# Designing a minibinder against a Pseudoalteromonas GGDEF domain-containing protein

Target sequence: MLIIDIDHFKSINDEFGHDVGDIILKLLANKYNDIFVDNAQFARLGGEEFGGYLPTSKMLQVSDFCQHLIDLAHSINVKNVRHLTVSIGVAKQTPNEPLDKVMKRAEQALYVAKQTGRDRFEIAPN

Starting binder: SDDDDESEEEREYRRRERIEEFNKIDVDEVVDKKEKTAKEAKESNDPKVIKKAKRNAGQILYLYRLAYVVAKEDPEKAERLKNRLQEILNQ

Modelled complex:
Amino acid sequence: MLIIDIDHFKSINDEFGHDVGDIILKLLANKYNDIFVDNAQFARLGGEEFGGYLPTSKMLQVSDFCQHLIDLAHSINVKNVRHLTVSIGVAKQTPNEPLDKVMKRAEQALYVAKQTGRDRFEIAPN
Amino acid sequence: SDDDDESEEEREYRRRERIEEFNKIDVDEVVDKKEKTAKEAKESNDPKVIKKAKRNAGQILYLYRLAYVVAKEDPEKAERLKNRLQEILNQ
């Protein structure tokens, strides 16, 4: 499970207006929807937050996948907003783990990613 | 941190908005529709059915996150929704 959050999104809205923030959300959602393919799941979870669920077979590549999500955020160029970044929290669901526990671990990993510099992903320990 | 960039009023507004959306949900009606769409995709190779099922899966993830975020406000309803959604995900 992945939780993706746009870094400094409030500051973007304050500086450039909410209409620019909405354009960024739509562009980023379109780019991410194009790479969550096959059995992978993607949704906007609210505000500046996106969620993803990768099948177990794709979890071996999760680091490369997360770096790709980060690189796609860097590619967004709307007006003078440059170098848009995201922070990502990742948790691998263990057998019999309830989804709310895996989501909690992903949220905690997201917090670590933000506190250790942003513009990066963090994978929760098992 | 990003949490320091957002005022307490903005965090409370978004939390309240999520609670209001959750209160409008009829758990059985919403889950039954999502389950039906997921089952149809397992029985079809029609690209339109598969595309609908992908959107449906994203909506399931959203509903699960919503139930997780608002669990303290209505623990019984949130637990019902999570359990019903988990049954779909286990199929």
């Amino acid at each position: 499970m992945l939780i993706i959050d746009i870094d400094h999104f409030k500051s973007i809205n304050d500086e450039f207006g909410h209409d620019v923030g909405d354009i960024i959300l739509k562009l980023l959602a379109n780019k991410y929807n194009d790479i969550f393919v096959d059995n992978a799941q993607f949704a906007r979870l609210g505000g500046e937050e996106f969620g993803g669920y990768l099948p177990t077979s794709k979890m071996l590549q999760v680091s490369d996948f997360c770096q790709h999500l980060i690189d796609l955020a860097h590619s967004i160029n709307v007006k003078n907003v440059r170098h848009l970044t995201v922070s990502i929290g990742v948790a691998k669901q263990t057998p019999n783990e309830p989804l709310d526990k895996v989501m909690k671990r992903a949220e905690q990993a997201l917090y670590v990613a933000k506190q250790t510099g942003r513009d990066r992903f963090e994978i929760a320990p098992n | 941190s990003d949490d320091d960039d957002e005022s307490e009023e903005e965090r409370e507004y978004r939390r309240r908005e999520r609670i209001e959306e959750f209160n409008k949900i009829d758990v059985d009606e919403v889950v039954d529709k999502k389950e039906k769409t997921a089952k149809e995709a397992k029985e079809s190779n029609d690209p339109k059915v598969i595309k609908k099922a992908k959107r449906n899966a994203g909506q399931i993830l959203y509903l699960y996150r919503l139930a997780y975020v608002v669990a303290k406000e209505d623990p019984e309803k949130a637990e019902r929704l999570k359990n019903r959604l988990q049954e779909i995900l286990n199929q």

All structures and outcomes here come from computation rather than measurement.

## I19Q, Y62F and Y68W

The starting binder is the first incumbent, the design to beat. Its I19 has no steady contact, Y62 rests on target L45, and Y68 lies against target D100, M103 and K104 while hydrogen-bonding to E107. In this binder, I19Q, Y62F and Y68W are predicted to reduce binding sharply. No reliable pose emerges. Both tyrosines lose their hydroxyls, but no single swap can be blamed.

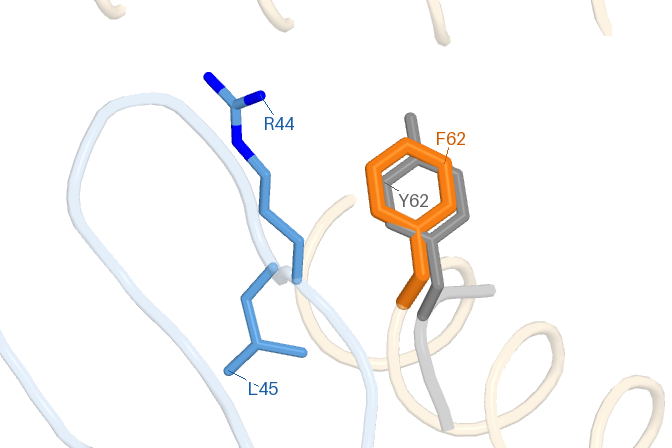
Y62F beside target R44 and L45, with the old side chain gray, the new one orange and target residues blue. Here and below, any dashes link polar atoms that lie close in one sampled model; the description keeps to bonds found in a majority of the models.

## R14Y and Y62I

Binder R14 grazes target G47, and Y62 covers target L45. Carrying R14Y and Y62I, the binder is far weaker than the incumbent in predicted binding. Its placement is uncertain; branched isoleucine may be a poor substitute for a flat ring.

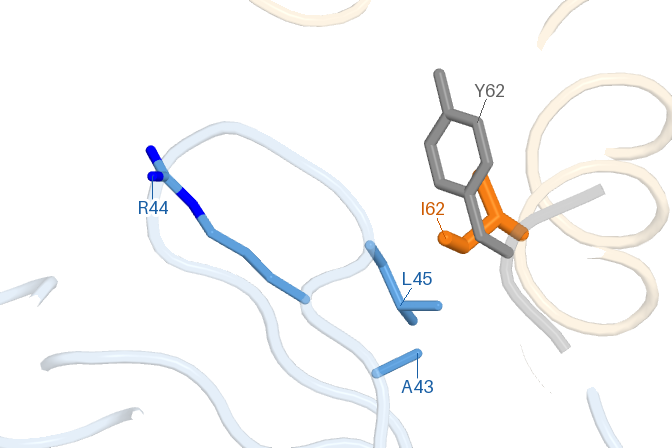
Y62I near target A43, R44 and L45.

## Y62M, Q86Y and L89E

These swaps replace the tyrosine on target L45 and two helix 4 residues that brush target L99. With Y62M, Q86Y and L89E, predicted binding suffers badly. The mutant finds no convincing pose. Losing the ring could matter, as could putting a charge near a leucine.

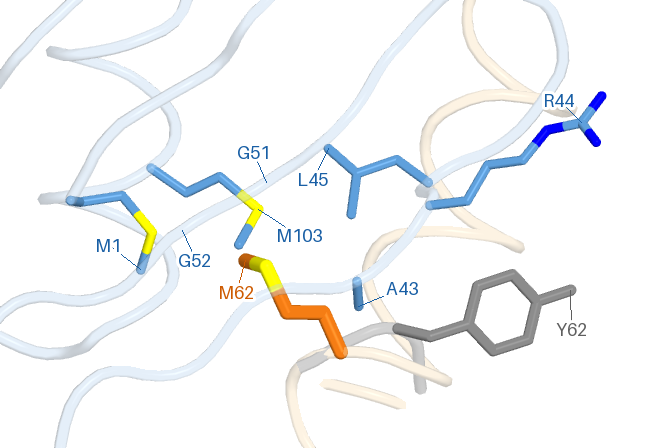
Y62M near target A43, L45 and M103.

## K54I, L61F and Y62H

Binder K54 hydrogen-bonds to the backbone of target F36, L61 sits against target M1, G51 and G52, and Y62 meets target L45. Modelled against the target, the K54I, L61F, Y62H mutant shows a large loss in affinity. No pose is dependable. Isoleucine cannot make lysine's side-chain hydrogen bond, and phenylalanine may crowd the leucine's site.

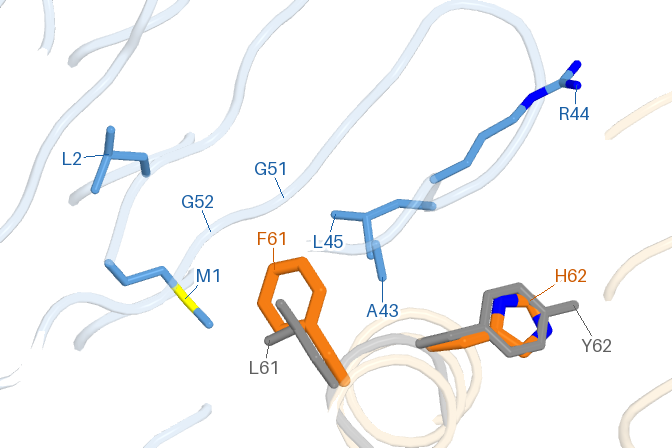
L61F and Y62H, laid onto the earlier pose, near target M1, L45, G51 and G52.

## R65Q and Y68H

Binder R65 lies along target L45 and M103 and forms salt bridges with E49 and E107; binder Y68 also hydrogen-bonds to that E107. Under R65Q and Y68H, interaction is predicted to be strongly disfavoured. The complex is unresolved, plausibly because neutral glutamine cannot balance the glutamates and histidine has less reach than tyrosine.

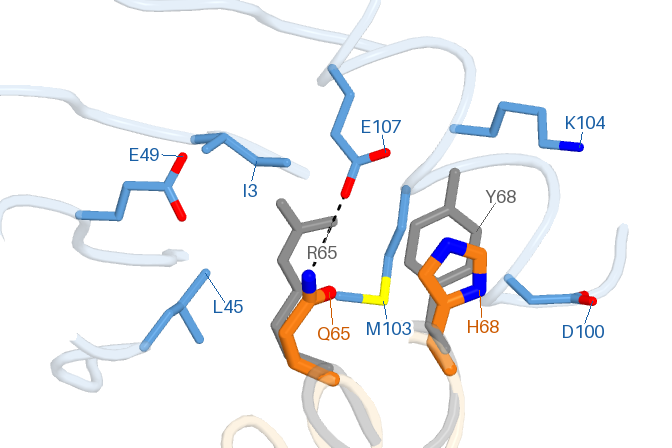
R65Q and Y68H near target E49, M103 and E107.

## D2G, L61V and Y62L

Binder D2 hydrogen-bonds to target H8 and pairs with R118, while L61 and Y62 cover the target's strands. The D2G, L61V, Y62L mutant falls far short of the incumbent in predicted binding. It has no clear docking position. All the side chains shrink, which may leave gaps.

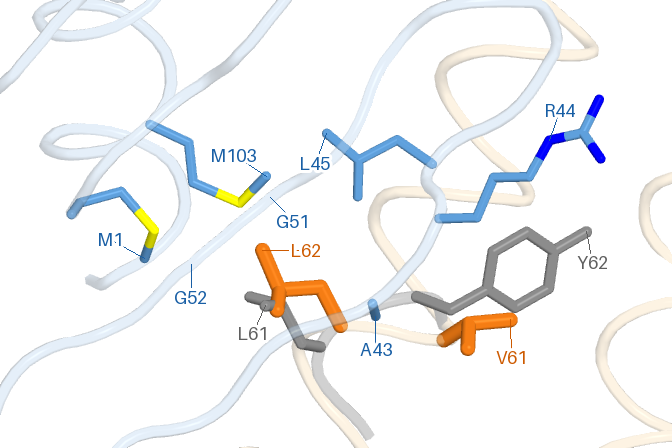
L61V and Y62L near target M1, L45 and G51.

## E6L, E10Q and Y64E

Binder E6 and E10 lean on target K10, and Y64 on target L99 and D100. Together, E6L, E10Q and Y64E greatly reduce predicted binding. No trustworthy pose remains. The swaps remove acids near a lysine and add one near an aspartate, both probably unfavourable.

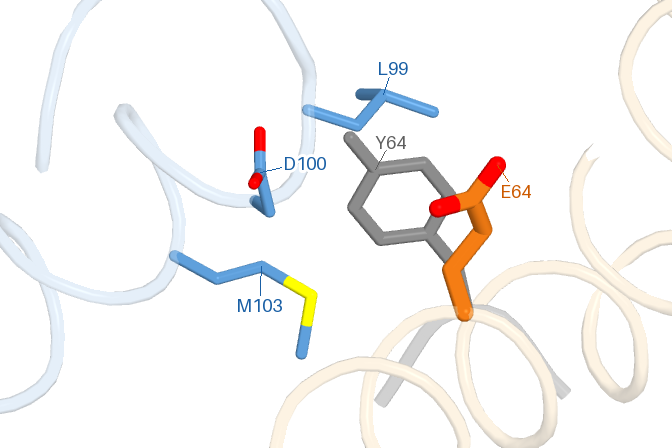
Y64E beside target L99, D100 and M103.

## E6H, R65Q and Y68W

Binder E6 touches target K10, and R65 and Y68 both engage target E107. Carrying E6H, R65Q and Y68W, the binder is predicted to be severely impaired. Its pose is indeterminate. With tryptophan at 68, as with histidine, the missing arginine charge is a suspect.

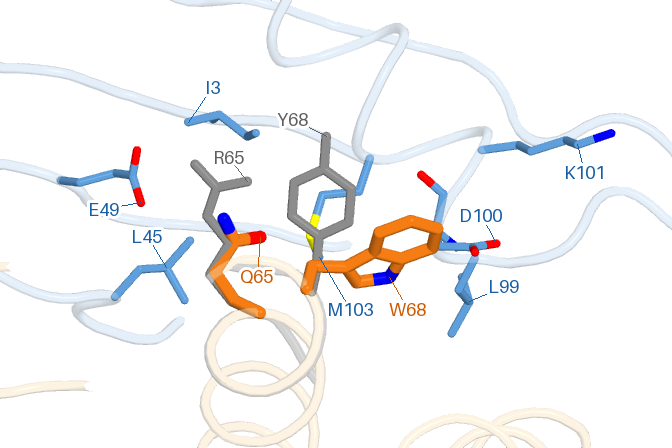
R65Q and Y68W, laid onto the earlier pose, near target L45, E49 and M103.

## D5N, E6D and A57V

Binder D5 hydrogen-bonds to target H8, E6 touches target K10, and A57 meets target Q41. With D5N, E6D and A57V, predicted binding is essentially unaffected, and the incumbent stays. N5 has no lasting contact, D6 hydrogen-bonds to target S11, and V57 still meets Q41. Binder D3 gains a salt bridge with target R118, suggesting that this loop can trade partners at little cost.

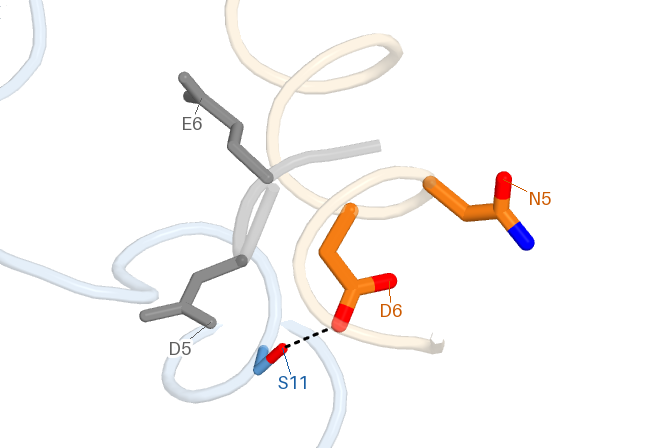
D5N and E6D near target S11, with the old binder laid onto the new pose.

## D2Y, Y64I and R65L

Binder D2 pairs with target R118, Y64 rests on target L99 and D100, and R65 bridges target E49 and E107. The D2Y, Y64I, R65L mutant shows a steep loss in computed affinity. No credible pose forms. Leucine offers hydrophobic surface but no charge, which may leave the glutamates unpartnered.

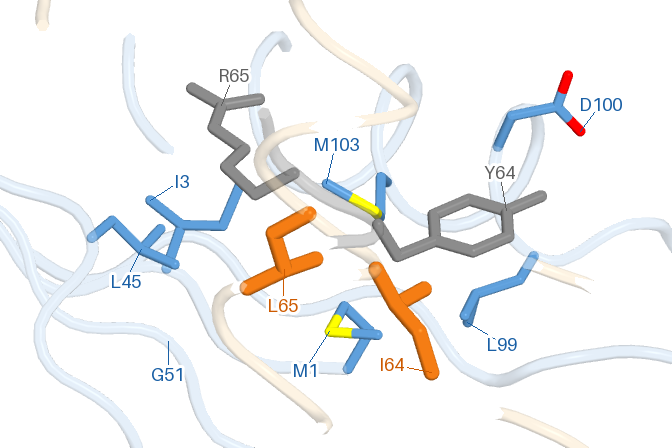
Y64I and R65L near target L45, L99, D100 and M103.

## S7T and V69D

Binder S7 only skims target K10, and V69 has no steady contact. Under S7T and V69D, interaction is predicted to be favoured, and this mutant becomes the incumbent. T7 makes no lasting contact and D69 sits near the like charge of target E107, so their own contacts do not explain the gain. The effect may be indirect: binder K54 adds a hydrogen bond to the backbone of target N33, L61 reaches target A43, and Y64 hydrogen-bonds to target D100, although R18 loses its salt bridge with target E49.

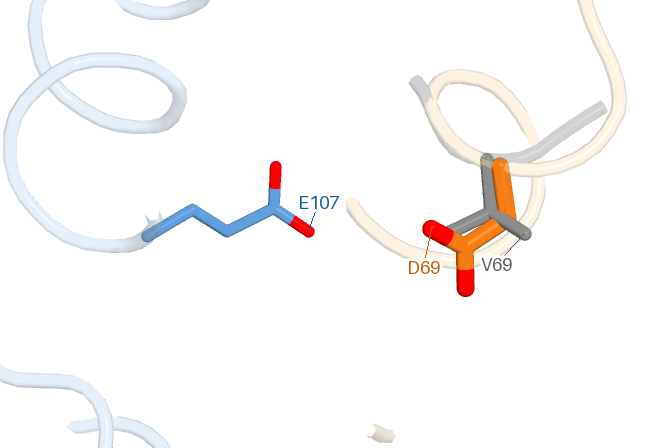
V69D beside target E107.

## K54I, R65I and Y68L

Binder K54 now bonds to the backbones of target N33 and F36, while R65 and Y68 still hold target E107. In predicted binding, the K54I, R65I, Y68L mutant badly underperforms the incumbent. It has no reliable pose, probably because purely hydrocarbon side chains cannot supply these polar interactions.

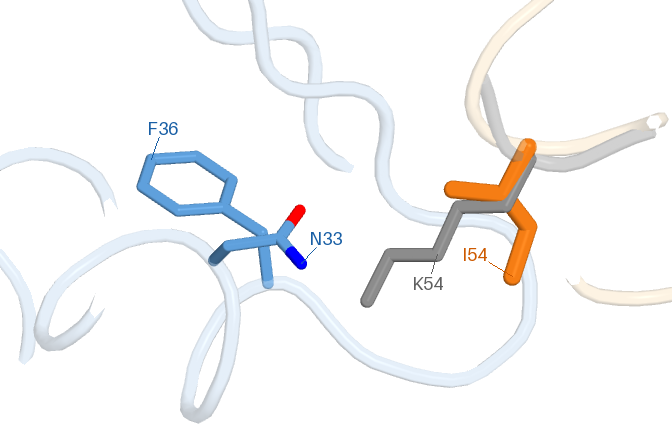
K54I, laid onto the earlier pose, near target N33 and F36.

## Y64V and Q86N

Binder Y64 covers target L99, D100 and M103 and hydrogen-bonds to D100; Q86 brushes target L99. In this binder, Y64V and Q86N reduce predicted binding. V64 keeps the same neighbours without the hydrogen bond, while N86 touches target P98 and L99 and bonds to the L99 backbone. Valine may fill the site less well than a ring.

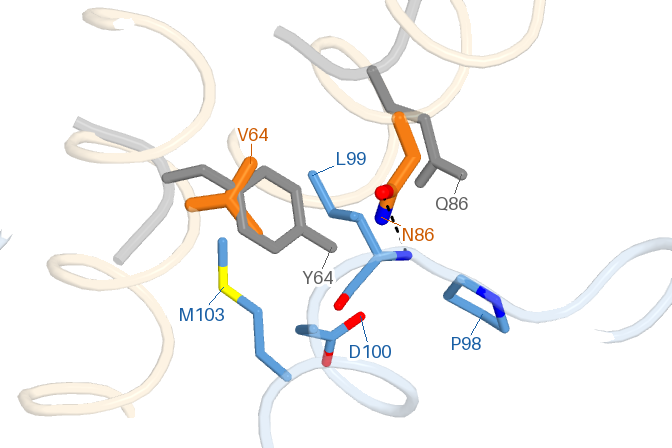
Y64V and Q86N near target P98, L99, D100 and M103.

## S1N, Y64R and D69N

Binder S1 grazes target D5 and E49, Y64 covers target L99, D100 and M103, and D69 lies near target E107. Carrying S1N, Y64R and D69N, the binder is much weaker in predicted binding. No pose is convincing. Although arginine could pair with target D100, the surrounding leucine and methionine may prefer an uncharged ring.

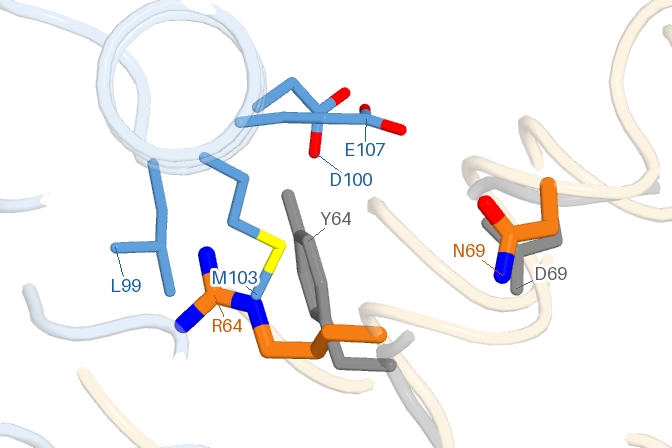
Y64R and D69N near target L99, D100, M103 and E107.

## G58A, Y64F and N90E

Binder G58 skims target F42 and A43, Y64 hydrogen-bonds to target D100, and N90 has no steady partner. With G58A, Y64F and N90E, predicted binding improves, making this mutant the incumbent. A58 rests on target A43, F64 retains target L99, D100 and M103, and E90 hydrogen-bonds to target Q93. Binder L61 shifts from target M1 and G51 toward Q41 and F42. Alanine may fill a small gap and steady the helix, and the hydroxyl at 64 seems dispensable, but the swaps share the credit.

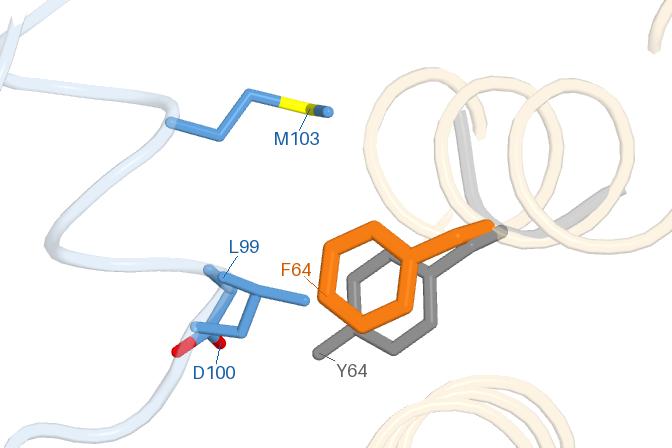
Y64F beside target L99, D100 and M103.

## D3Y and F64K

Binder D3 lies near the like charge of target E48, and F64 covers target L99, D100 and M103. The D3Y, F64K mutant shows a large loss in modelled affinity. It docks differently, with Y3 against target T56, K92 and P95 and K64 against target Q41. A charge at 64 may again be incompatible with the original site.

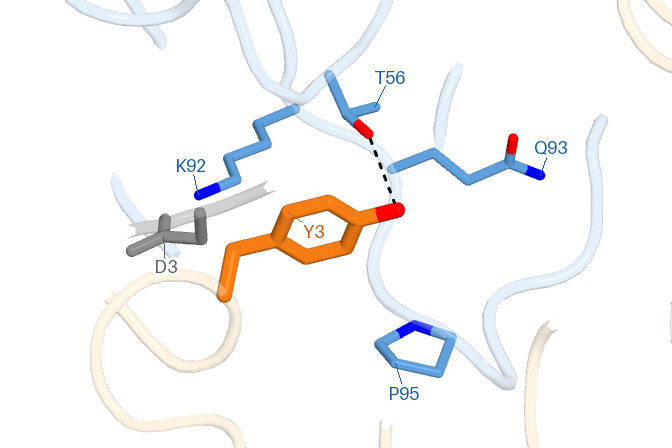
D3Y near target T56, K92 and P95, with the old binder laid onto the new pose.

## A58V and E90D

Binder A58 touches target A43, and E90 bonds to target Q93. Under A58V and E90D, interaction is predicted to be heavily disfavoured. The placement becomes uncertain: valine may be too bulky, aspartate too short, or both.

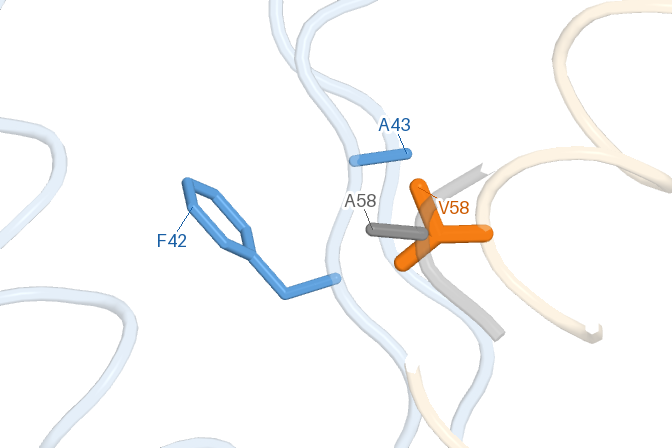
A58V beside target F42 and A43.

## D2S and A57L

Binder D2 now only grazes target K114, and A57 meets target Q41. The D2S, A57L mutant underperforms the incumbent in predicted binding. S2 brushes target D5, E48 and K114, and L57 still touches Q41. Binder L61, however, trades target Q41 and F42 for G51, perhaps displaced by the larger L57.

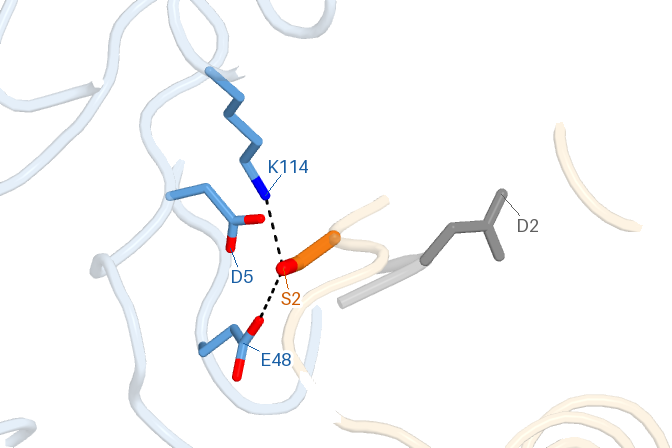
D2S near target D5, E48 and K114.

## The resulting design

The best design carries S7T, G58A, Y64F, V69D and N90E. It has a confidently modelled interface and far better predicted binding than the start.

Final binder: SDDDDETEEEREYRRRERIEEFNKIDVDEVVDKKEKTAKEAKESNDPKVIKKAKRNAAQILYLFRLAYDVAKEDPEKAERLKNRLQEILEQ

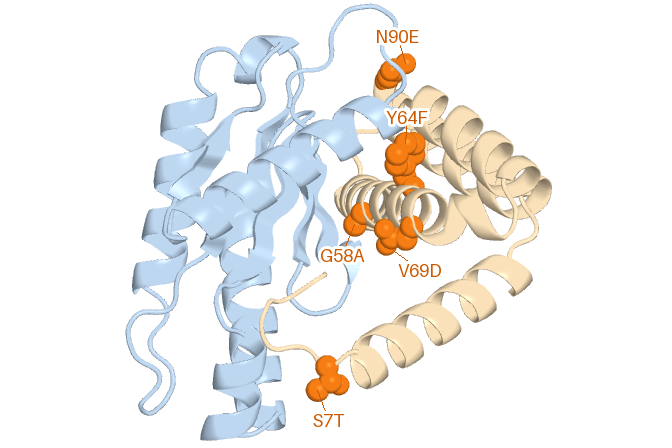
The final complex, with the target pale blue, the binder pale orange and side chains changed from the start as orange spheres.

## What the target wants

The predictions favour an interface carried by binder helix 3, though no swap was tested alone. Against the target's strands, they favour alanine at 58 on A43, leucine at 61 on Q41, F42, A43 and Y53, and tyrosine at 62 on L45. Position 57 appears to suit alanine or valine.

Against the target's helical face, they favour an uncharged aromatic at 64 over L99, D100 and M103, arginine at 65 bridging E49 and E107, and tyrosine at 68 bonding to E107. At the edges, binder K54 bonds to the backbone of target N33, K82 pairs with target D100, Q86 bonds to the backbone of target L99, and E90 reaches target Q93. The binder's acidic N-terminal loop seems more adaptable.

The predictions argue against charge at 64, added bulk at 58, and replacing K54, L61, Y62, R65 or Y68: every mutant containing such a swap has much weaker computed binding.